# Reading a minibinder's interface with a Lactococcus mobilisation domain protein

The starting design is a helical minibinder of 76 residues, and modelling finds no dependable way to seat it on its target, a bacterial mobilisation domain-containing protein from Lactococcus.

Target sequence: MNDAERFRDKHVHFMTTAEEKSQLKKNMRQAGYETLGSYLLKMGLEGIIINVDFSELRGALGDIGSLRNEFNRIGNNINQVTKHVNESKEIDAMDVYLLQEEVDRLKKQIEQFEKNVVARFNEKLRQLGVN

Starting binder sequence: MEVTQEKVKKVAEVLMNASPSTRKAGESFEKIAKKYPNSKEMQKLEVKVVLAQVLANAFDSDDIDLAMKVQKILYS

Here is the predicted structure of the unmutated complex.
């Protein structure tokens, strides 16, 4: 009778970093479990699965397209100014100033994009109940 | 986000090990150097955007484990 009651006879194998394993063990103990296997099986089978709509993040991917157009335009301008300097042996201070201003504006756009991605990431984690 | 060569290498290793579909993204960083031969600043800026794009793509594909690994490397 006791042998017939053991029906969990398959293995699940996966790799973690040492830090991930340590955090899993901490979560396991806080939930009152003594083994990772029982803890992970409970969370995997009975945990909340939230179907999250990532359409807002897809909008952020569209913003990347606009940024890439700016990268291409500024990169071409830099290459054209460099070619002119190499051919004429003259440096136009206004060309250098305008290029630096374009690069500085691009840096600010990239920083805002990064903050938007991080904010959307944190909001999605909050919606999933991971705080 | 501070972009360092070690962060780029760590993200590339995660992408190469996650799936064949993400391997191409991990390989794209070499192409950036050829695109901006006269501006290391532009190289660093585009690397930064590619790294953020990798994070956003992981969320779009509903690969939360990949997204969390990459986010930890980039913003730790």
């Amino acid at each position: 009778m006791n042998d017939a009651e053991r029906f969990r006879d398959k293995h699940v194998h996966f790799m973690t970093t040492a830090e991930e394993k340590s955090q899993l063990k901490k979560n396991m103990r806080q939930a009152g479990y003594e083994t990772l296997g029982s803890y992970l099986l409970k969370m995997g089978l009975e945990g909340i699965i939230i179907n999250v709509d990532f359409s807002e993040l897809r909008g952020a991917l569209g913003d990347i397209g606009s940024l890439r157009n700016e990268f291409n335009r500024i990169g071409n301008n830099i290459n054209q100014v460099t070619k002119h300097v190499n051919e004429s042996k003259e440096i136009d201070a206004m060309d250098v100033y305008l290029l630096q201003e374009e690069v500085d504006r691009l840096k600010k756009q990239i920083e805002q994009f990064e903050k938007n991605v991080v904010a959307r990431f944190n909001e999605k984690l909050r919606q999933l109940g991971v705080n | 986000m501070e972009v360092t060569q070690e962060k780029v290498k760590k993200v590339a290793e995660v992408l190469m090990n996650a799936s064949p579909s993400t391997r191409k993204a991990g390989e794209s960083f070499e192409k950036i150097a050829k695109k901006y031969p006269n501006s290391k600043e532009m190289q660093k800026l585009e690397v930064k955007v590619v790294l953020a794009q990798v994070l956003a793509n992981a969320f779009d594909s509903d690969d939360i484990d990949l997204a969390m690994k990459v986010q930890k490397i980039l913003y730790s």

Every structure and binding effect here is computed, and none is measured. Each variant makes one or more swaps in the baseline, the best binder so far, and is compared with it.

## 1. D62I, I64Y and A67V

Are D62I, I64Y and A67V together likely to strengthen binding?

Prediction: No, they probably weaken it.

The binder loses a loop charge at Asp62 and gains bulk at two positions in helix 4. Neither design has a reliable placement on the target, so contacts cannot explain the drop. The start remains the baseline.

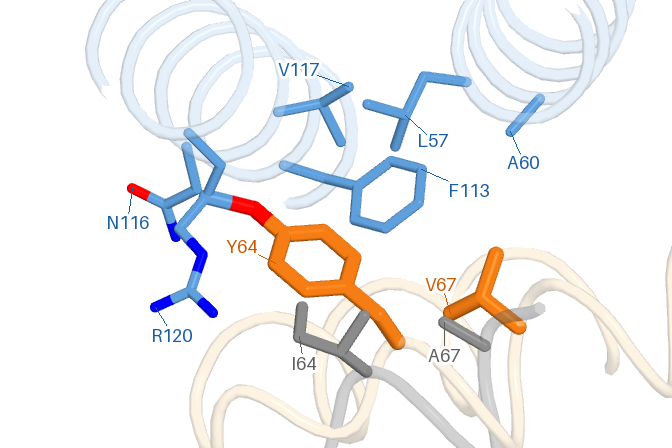
I64Y and A67V, with the old binder overlaid on the new pose: old side chains are gray, new ones orange, and target residues, including Phe113, Val117 and Arg120, blue. These views use one predicted model apiece and draw its polar contacts as dashes; the text goes by what most predictions agree on, which may be fewer bonds.

## 2. F59Q

Is the effect of F59Q on affinity positive, negative, or null?

Prediction: Negative.

Phe59, in binder helix 3, trades its aromatic ring for a polar amide. The position may prefer a nonpolar side chain, though with neither design convincingly docked, that is only an inference. The swap is dropped.

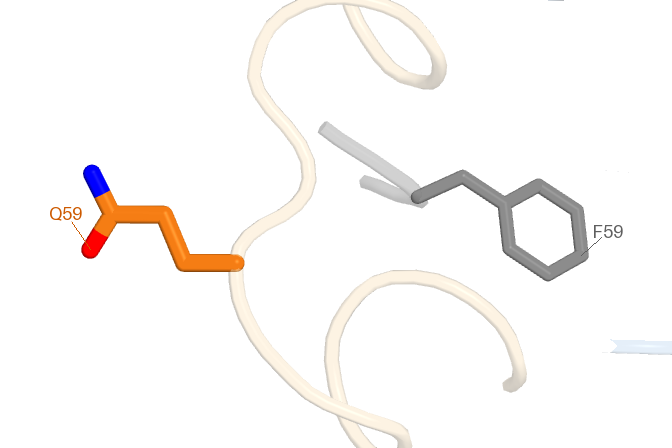
F59Q, with the old binder overlaid on the new pose and no target residue near enough to draw.

## 3. P37L, F59Y and D60W

What do P37L, F59Y and D60W do to affinity for the target?

Prediction: They reduce it.

Leucine replaces a rigid proline in binder helix 2, while helix 3 gains a hydroxyl at position 59 and a large ring in place of Asp60. The binder's placement is still uncertain, leaving no contacts to reason from. We keep the start.

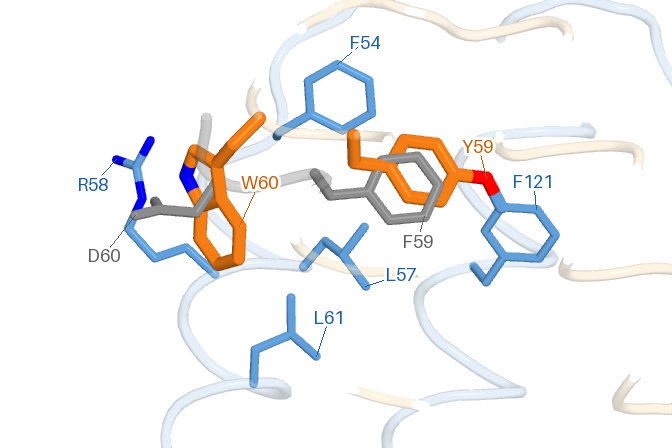
F59Y and D60W, with target residues Phe54, Leu57, Arg58, Leu61 and Phe121.

## 4. S39M

Is S39M likely to strengthen binding?

Prediction: Yes, likely, and by a wide margin.

A small polar serine in the binder loop between helices 2 and 3 becomes a longer, nonpolar methionine, and the complex now takes on a defined arrangement. Yet Met39 makes no consistent contact with the target, so its contacts do not explain the gain. Perhaps it influences how the neighbouring helices sit. This variant becomes the baseline.

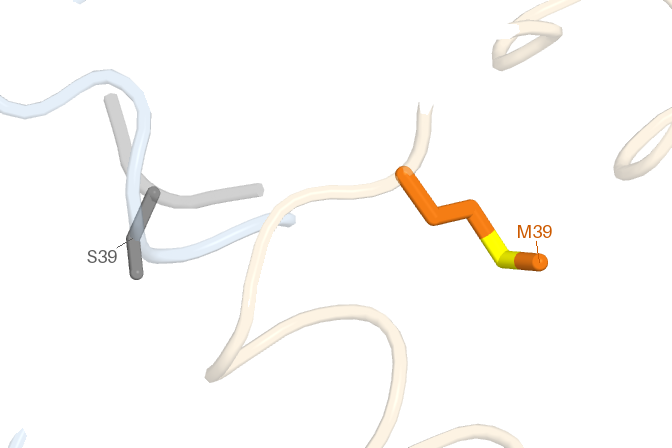
S39M, with the old binder overlaid on the new pose and no target residue within drawing range.

## 5. K40H, L45I and E46W

Is the combined effect of K40H, L45I and E46W positive, negative, or null?

Prediction: Strongly negative.

In binder helix 3, Leu45 rests against the target's Phe71, Lys107 and Ile110, and Glu46 against the target's Val52, Phe54 and Phe71. The binder's Lys40, in the loop, has no regular partner. With the swaps, the docking becomes uncertain. A differently branched isoleucine and a bulky tryptophan may fit this patch poorly, but we cannot separate the three effects. None is kept.

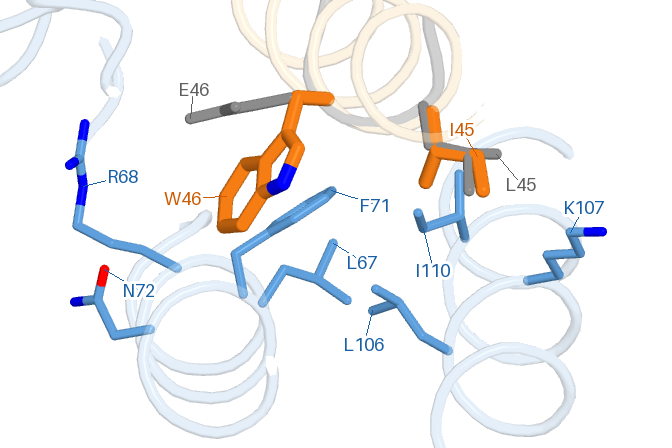
E46W and L45I, overlaid on the baseline pose, with target residues including Arg68, Phe71, Lys107 and Ile110.

## 6. M42I, E46V and I64L

What do M42I, E46V and I64L do to affinity?

Prediction: They reduce it sharply.

Met42, in binder helix 3, touches the target's Ile48, Ile49, Phe71 and Val103, while Ile64, in helix 4, meets the target's Lys124 and Leu128. Valine might seem a natural match for the nonpolar neighbours of the binder's Glu46, yet the variant has no trustworthy placement. All three replacements are hydrophobic, which suggests that shape or charge matters too. The baseline stands.

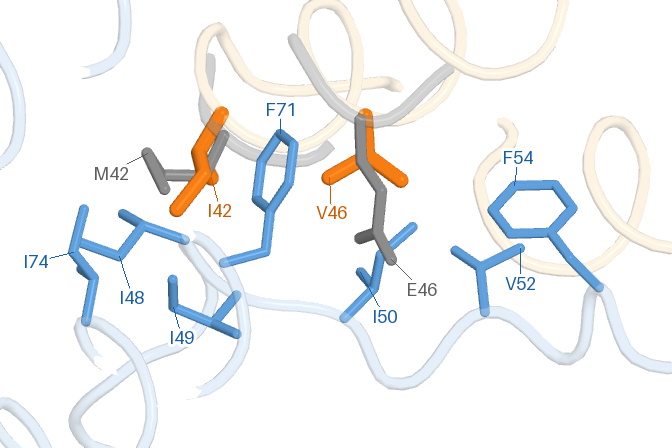
M42I and E46V, overlaid on the baseline pose, with target residues including Ile48, Ile49, Phe54 and Phe71.

## 7. S28N, E46M and D60Q

Are S28N, E46M and D60Q likely to strengthen binding?

Prediction: No, they probably weaken it greatly.

Ser28, in binder helix 2, hydrogen-bonds to the target's Glu56, and the binder's Asp60 forms a salt bridge with the target's Arg120. Asparagine changes the reach of the first, neutral glutamine cannot supply the second, and methionine removes another charge at position 46. Any of these could be why the binder no longer settles into place. All are discarded.

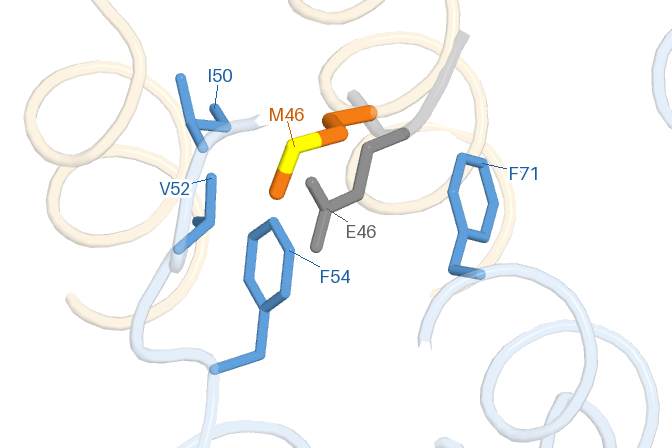
E46M, overlaid on the baseline pose, with target residues Ile50, Val52, Phe54 and Phe71.

## 8. K24R, E41D and D60E

Is the effect of K24R, E41D and D60E positive, negative, or null?

Prediction: Negative.

Every charge is preserved, but the geometry changes. The binder's Lys24 leans on the target's Glu56, and the binder's Glu41 forms a salt bridge with the target's Lys107; neither replacement holds a lasting contact. The binder's new Glu60 keeps the bridge to the target's Arg120 and also touches its Gly59.

Elsewhere, the binder's Ile32 exchanges target Phe54 for Ile50, while binder residues Phe29 and Met42 pick up target Val52 and Ile74, respectively. The combined losses may outweigh these gains. The baseline is unchanged.

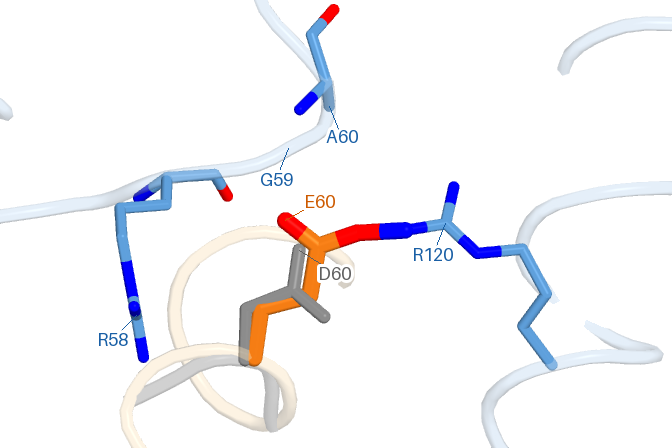
D60E, with the old binder overlaid on the new pose beside target residues Arg58, Gly59, Ala60 and Arg120.

## 9. S28E, Y36S and E46D

A basic question: what do S28E, Y36S and E46D do to affinity?

Prediction: They reduce it substantially.

The variant cannot be placed with confidence, so we reason from the old contacts. Glutamate at binder position 28 could repel the target's Glu56. Serine at 36, also in helix 2, lacks the ring that lies against the target's Ile50. Aspartate at 46 keeps the charge but has less reach toward the target's Phe54 and Phe71. We keep none of them.

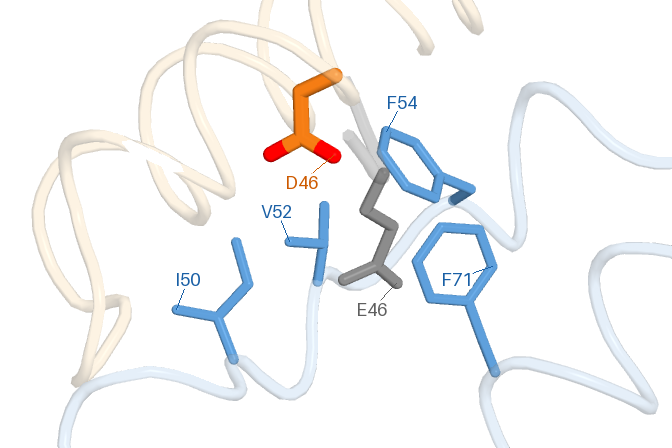
E46D, overlaid on the baseline pose, with target residues Ile50, Val52, Phe54 and Phe71.

## 10. Q43E, L45K and Q71I

Are Q43E, L45K and Q71I likely to strengthen binding?

Prediction: No, they probably make it much weaker.

The binder's Gln43 lies against the target's Ile50, and Gln71, in binder helix 4, against the target's Phe121. The swaps at 43 and 45 bring charges toward largely nonpolar surface, including the target's Phe71 and Ile110. Burying a charge is costly, which may be why no clear docking emerges, though Q71I could contribute. The baseline holds.

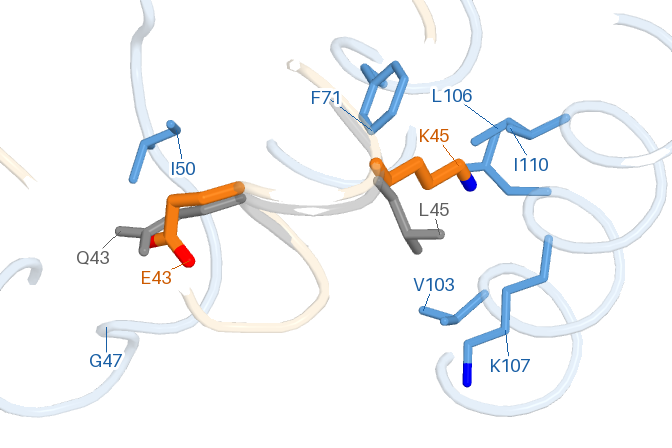
L45K and Q43E, overlaid on the baseline pose, with target residues including Ile50, Phe71, Lys107 and Ile110.

## 11. K40S

Is the effect of K40S on affinity positive, negative, or null?

Prediction: Negative, by a large amount.

The binder's Lys40 has no persistent contact with the target, yet replacing this long, charged side chain with serine leaves the whole placement in doubt. The contacts offer no explanation. The loop may be sensitive to the sequence around it. Lys40 stays in the baseline.

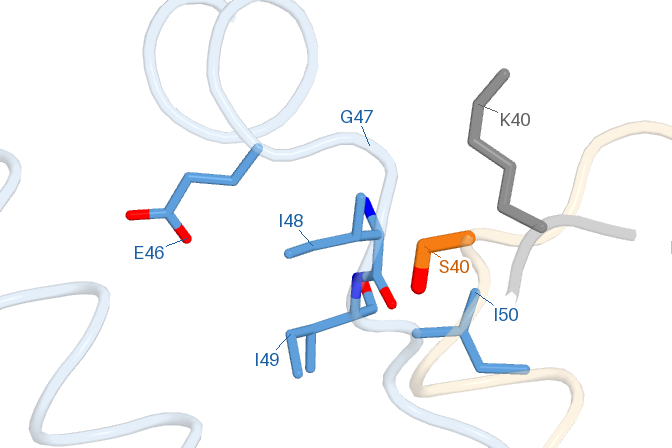
K40S, overlaid on the baseline pose, with target residues Glu46 through Ile50.

## 12. I32V, F59W and D60Y

What do I32V, F59W and D60Y do to affinity?

Prediction: They reduce it steeply.

Ile32, in binder helix 2, covers the target's Val52 and Phe54, and the binder's Phe59 nestles among the target's Val117, Arg120 and Phe121. Valine shortens the first side chain, tryptophan enlarges the second, and tyrosine at 60 gives up the charge that pairs with the target's Arg120. Poorer fit and a lost bridge plausibly combine, but the new arrangement is too uncertain to tell. The swaps are set aside.

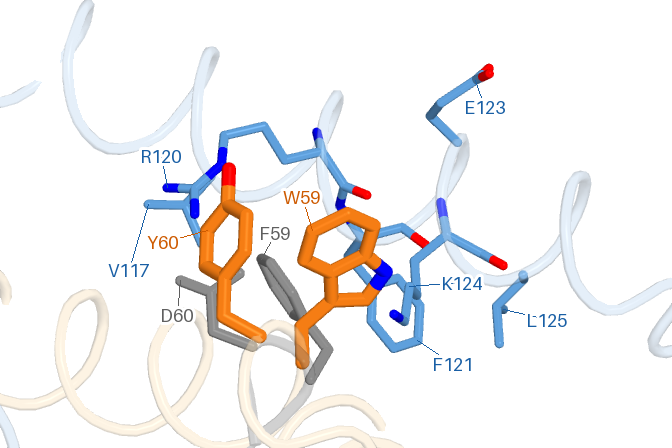
F59W and D60Y, overlaid on the baseline pose, with target residues including Val117, Arg120, Phe121 and Lys124.

## 13. A25V, D62S and I64D

Are A25V, D62S and I64D likely to strengthen binding?

Prediction: No, they probably weaken it severely.

Ala25, in binder helix 2, sits against the target's Leu57, where valine may crowd. Serine cannot reproduce the salt bridge from the binder's Asp62 to the target's Lys124, and aspartate at 64 would offer a charge to the target's nonpolar Leu128. The variant lacks a reliable pose, and the baseline stays.

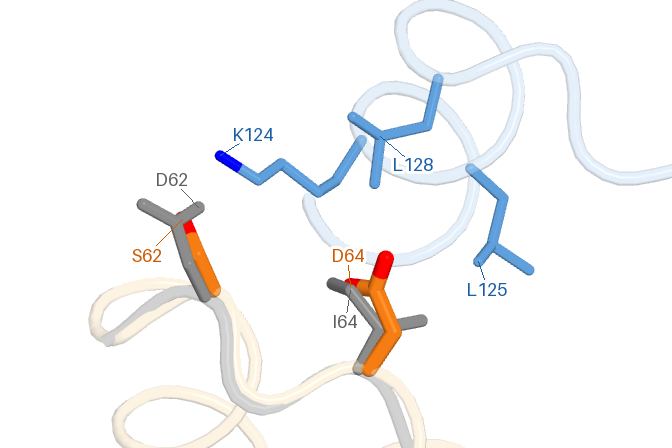
I64D and D62S, overlaid on the baseline pose, with target residues Lys124, Leu125 and Leu128.

## 14. E41I, V50L and F59V

Is the effect of E41I, V50L and F59V positive, negative, or null?

Prediction: Positive.

All three lie in binder helix 3. Val50 reaches only the target's Phe54, whereas the longer leucine also meets its Leu57 and Leu61. Valine at 59 keeps the target's Arg120 and Phe121 and trades its Val117 for Lys124. Isoleucine at 41 gives up the salt bridge and only grazes the target's Lys107.

Beyond the swaps, the binder's Phe29 gains target Leu61, the binder's Met42 exchanges target Val103 for Ile74 and Leu106, and the binder's Lys48 loses its bridge to target Glu114. Fuller hydrophobic packing may outweigh the lost charge pairs, though no swap is tested alone. All three enter the baseline.

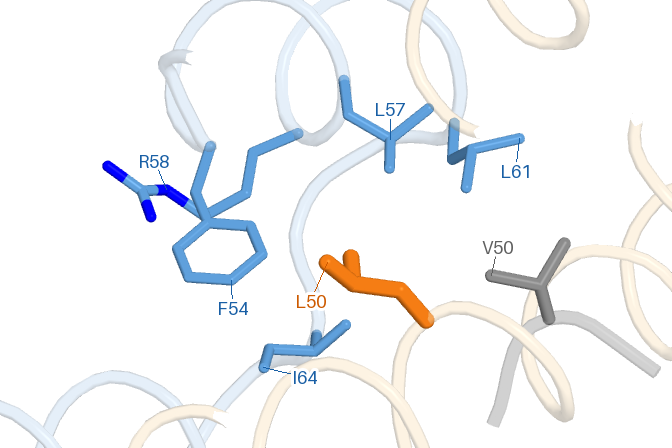
V50L, with target residues Phe54, Leu57, Arg58, Leu61 and Ile64.

## 15. L50P

What does L50P do to affinity for the target?

Prediction: It reduces it drastically.

Proline lacks leucine's reach toward the target's Phe54, Leu57 and Leu61, and it cannot donate the backbone hydrogen bond that a helix relies on. It probably both strips away packing and distorts binder helix 3, and no convincing complex is found. We keep Leu50.

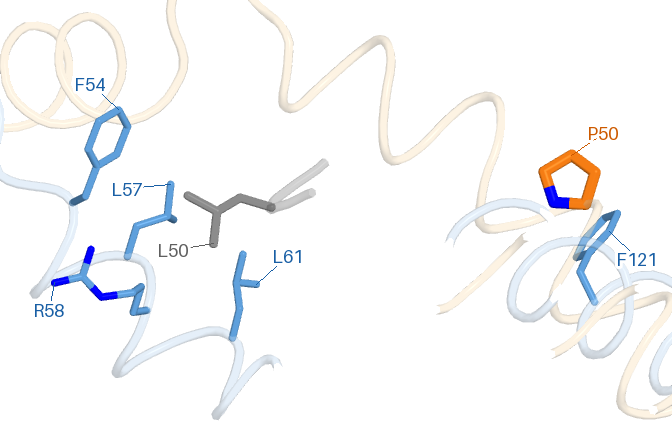
L50P, overlaid on the baseline pose, with target residues including Phe54, Leu57 and Leu61.

## 16. F29M, K40S and I64W

Are F29M, K40S and I64W likely to strengthen binding?

Prediction: Yes, likely.

Where the binder's Ile64 touches the target's Lys124 and Leu128, tryptophan's broad ring also spreads over its Phe121 and Leu125. Methionine at 29, in binder helix 2, keeps target Leu57 but releases Leu61, and serine at 40 just brushes target Glu46 and Ile48.

The binder's Asn38 and Met39 now reach target Ile48 and Phe54, respectively, and the binder's Gln43 hydrogen-bonds to the backbone of target Ile50. In return, binder Leu55 leaves target Phe121, and binder Met68 leaves target Leu125.

Tryptophan's wider coverage is a plausible reason, but the credit belongs to the set. K40S alone fares very badly in variant 11, so either its effect depends on context or its companions compensate. All three are carried forward.

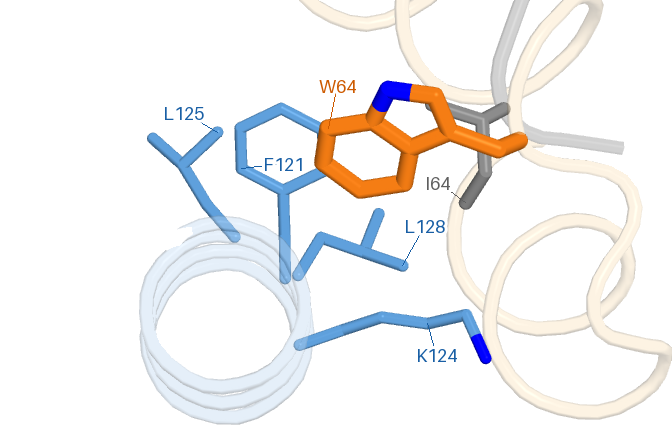
I64W, with target residues Phe121, Lys124, Leu125 and Leu128.

## What does this target want from a binder?

Variant 16 is the best design overall, carrying F29M, S39M, K40S, E41I, V50L, F59V and I64W. It ranks far above the start, and its interface is predicted with confidence.

Final binder sequence: MEVTQEKVKKVAEVLMNASPSTRKAGESMEKIAKKYPNMSIMQKLEVKVLLAQVLANAVDSDDWDLAMKVQKILYS

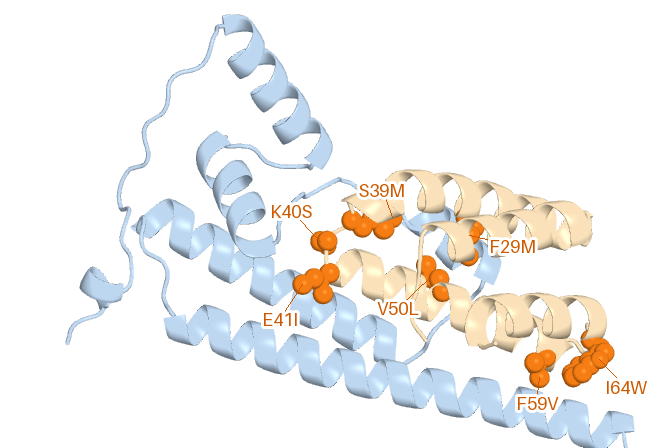
The whole final complex, with the target pale blue, the binder pale orange, and side chains that differ from the start as orange spheres.

The predictions favor a largely hydrophobic interface carried by binder helix 3. Its Met42, Leu45 and Val49 gather around the target's Phe71, and its Leu50 spans the target's Phe54, Leu57 and Leu61, supported by Met29 and Ile32 from binder helix 2. Farther along, they favor a nonpolar side chain at binder position 59 and tryptophan at 64, both against the target's Phe121. Methionine at loop position 39 is the only gain shown by a swap made alone.

Polar residues complete the modelled fit. The binder's Asp60 and Asp62 pair with the target's Arg120 and Lys124, and in the final design the binder's Glu46 bridges to the target's Arg58 and Arg68. Every variant that replaces this glutamate fares far worse, although always with other swaps present.

The predictions argue against proline at binder position 50 and, less directly, against charges at 45 or 64 and aromatic rings at 60. They also advise care with swaps that look harmless, since neither preserving a charge nor choosing a loop residue with no target contact guarantees that predicted affinity survives.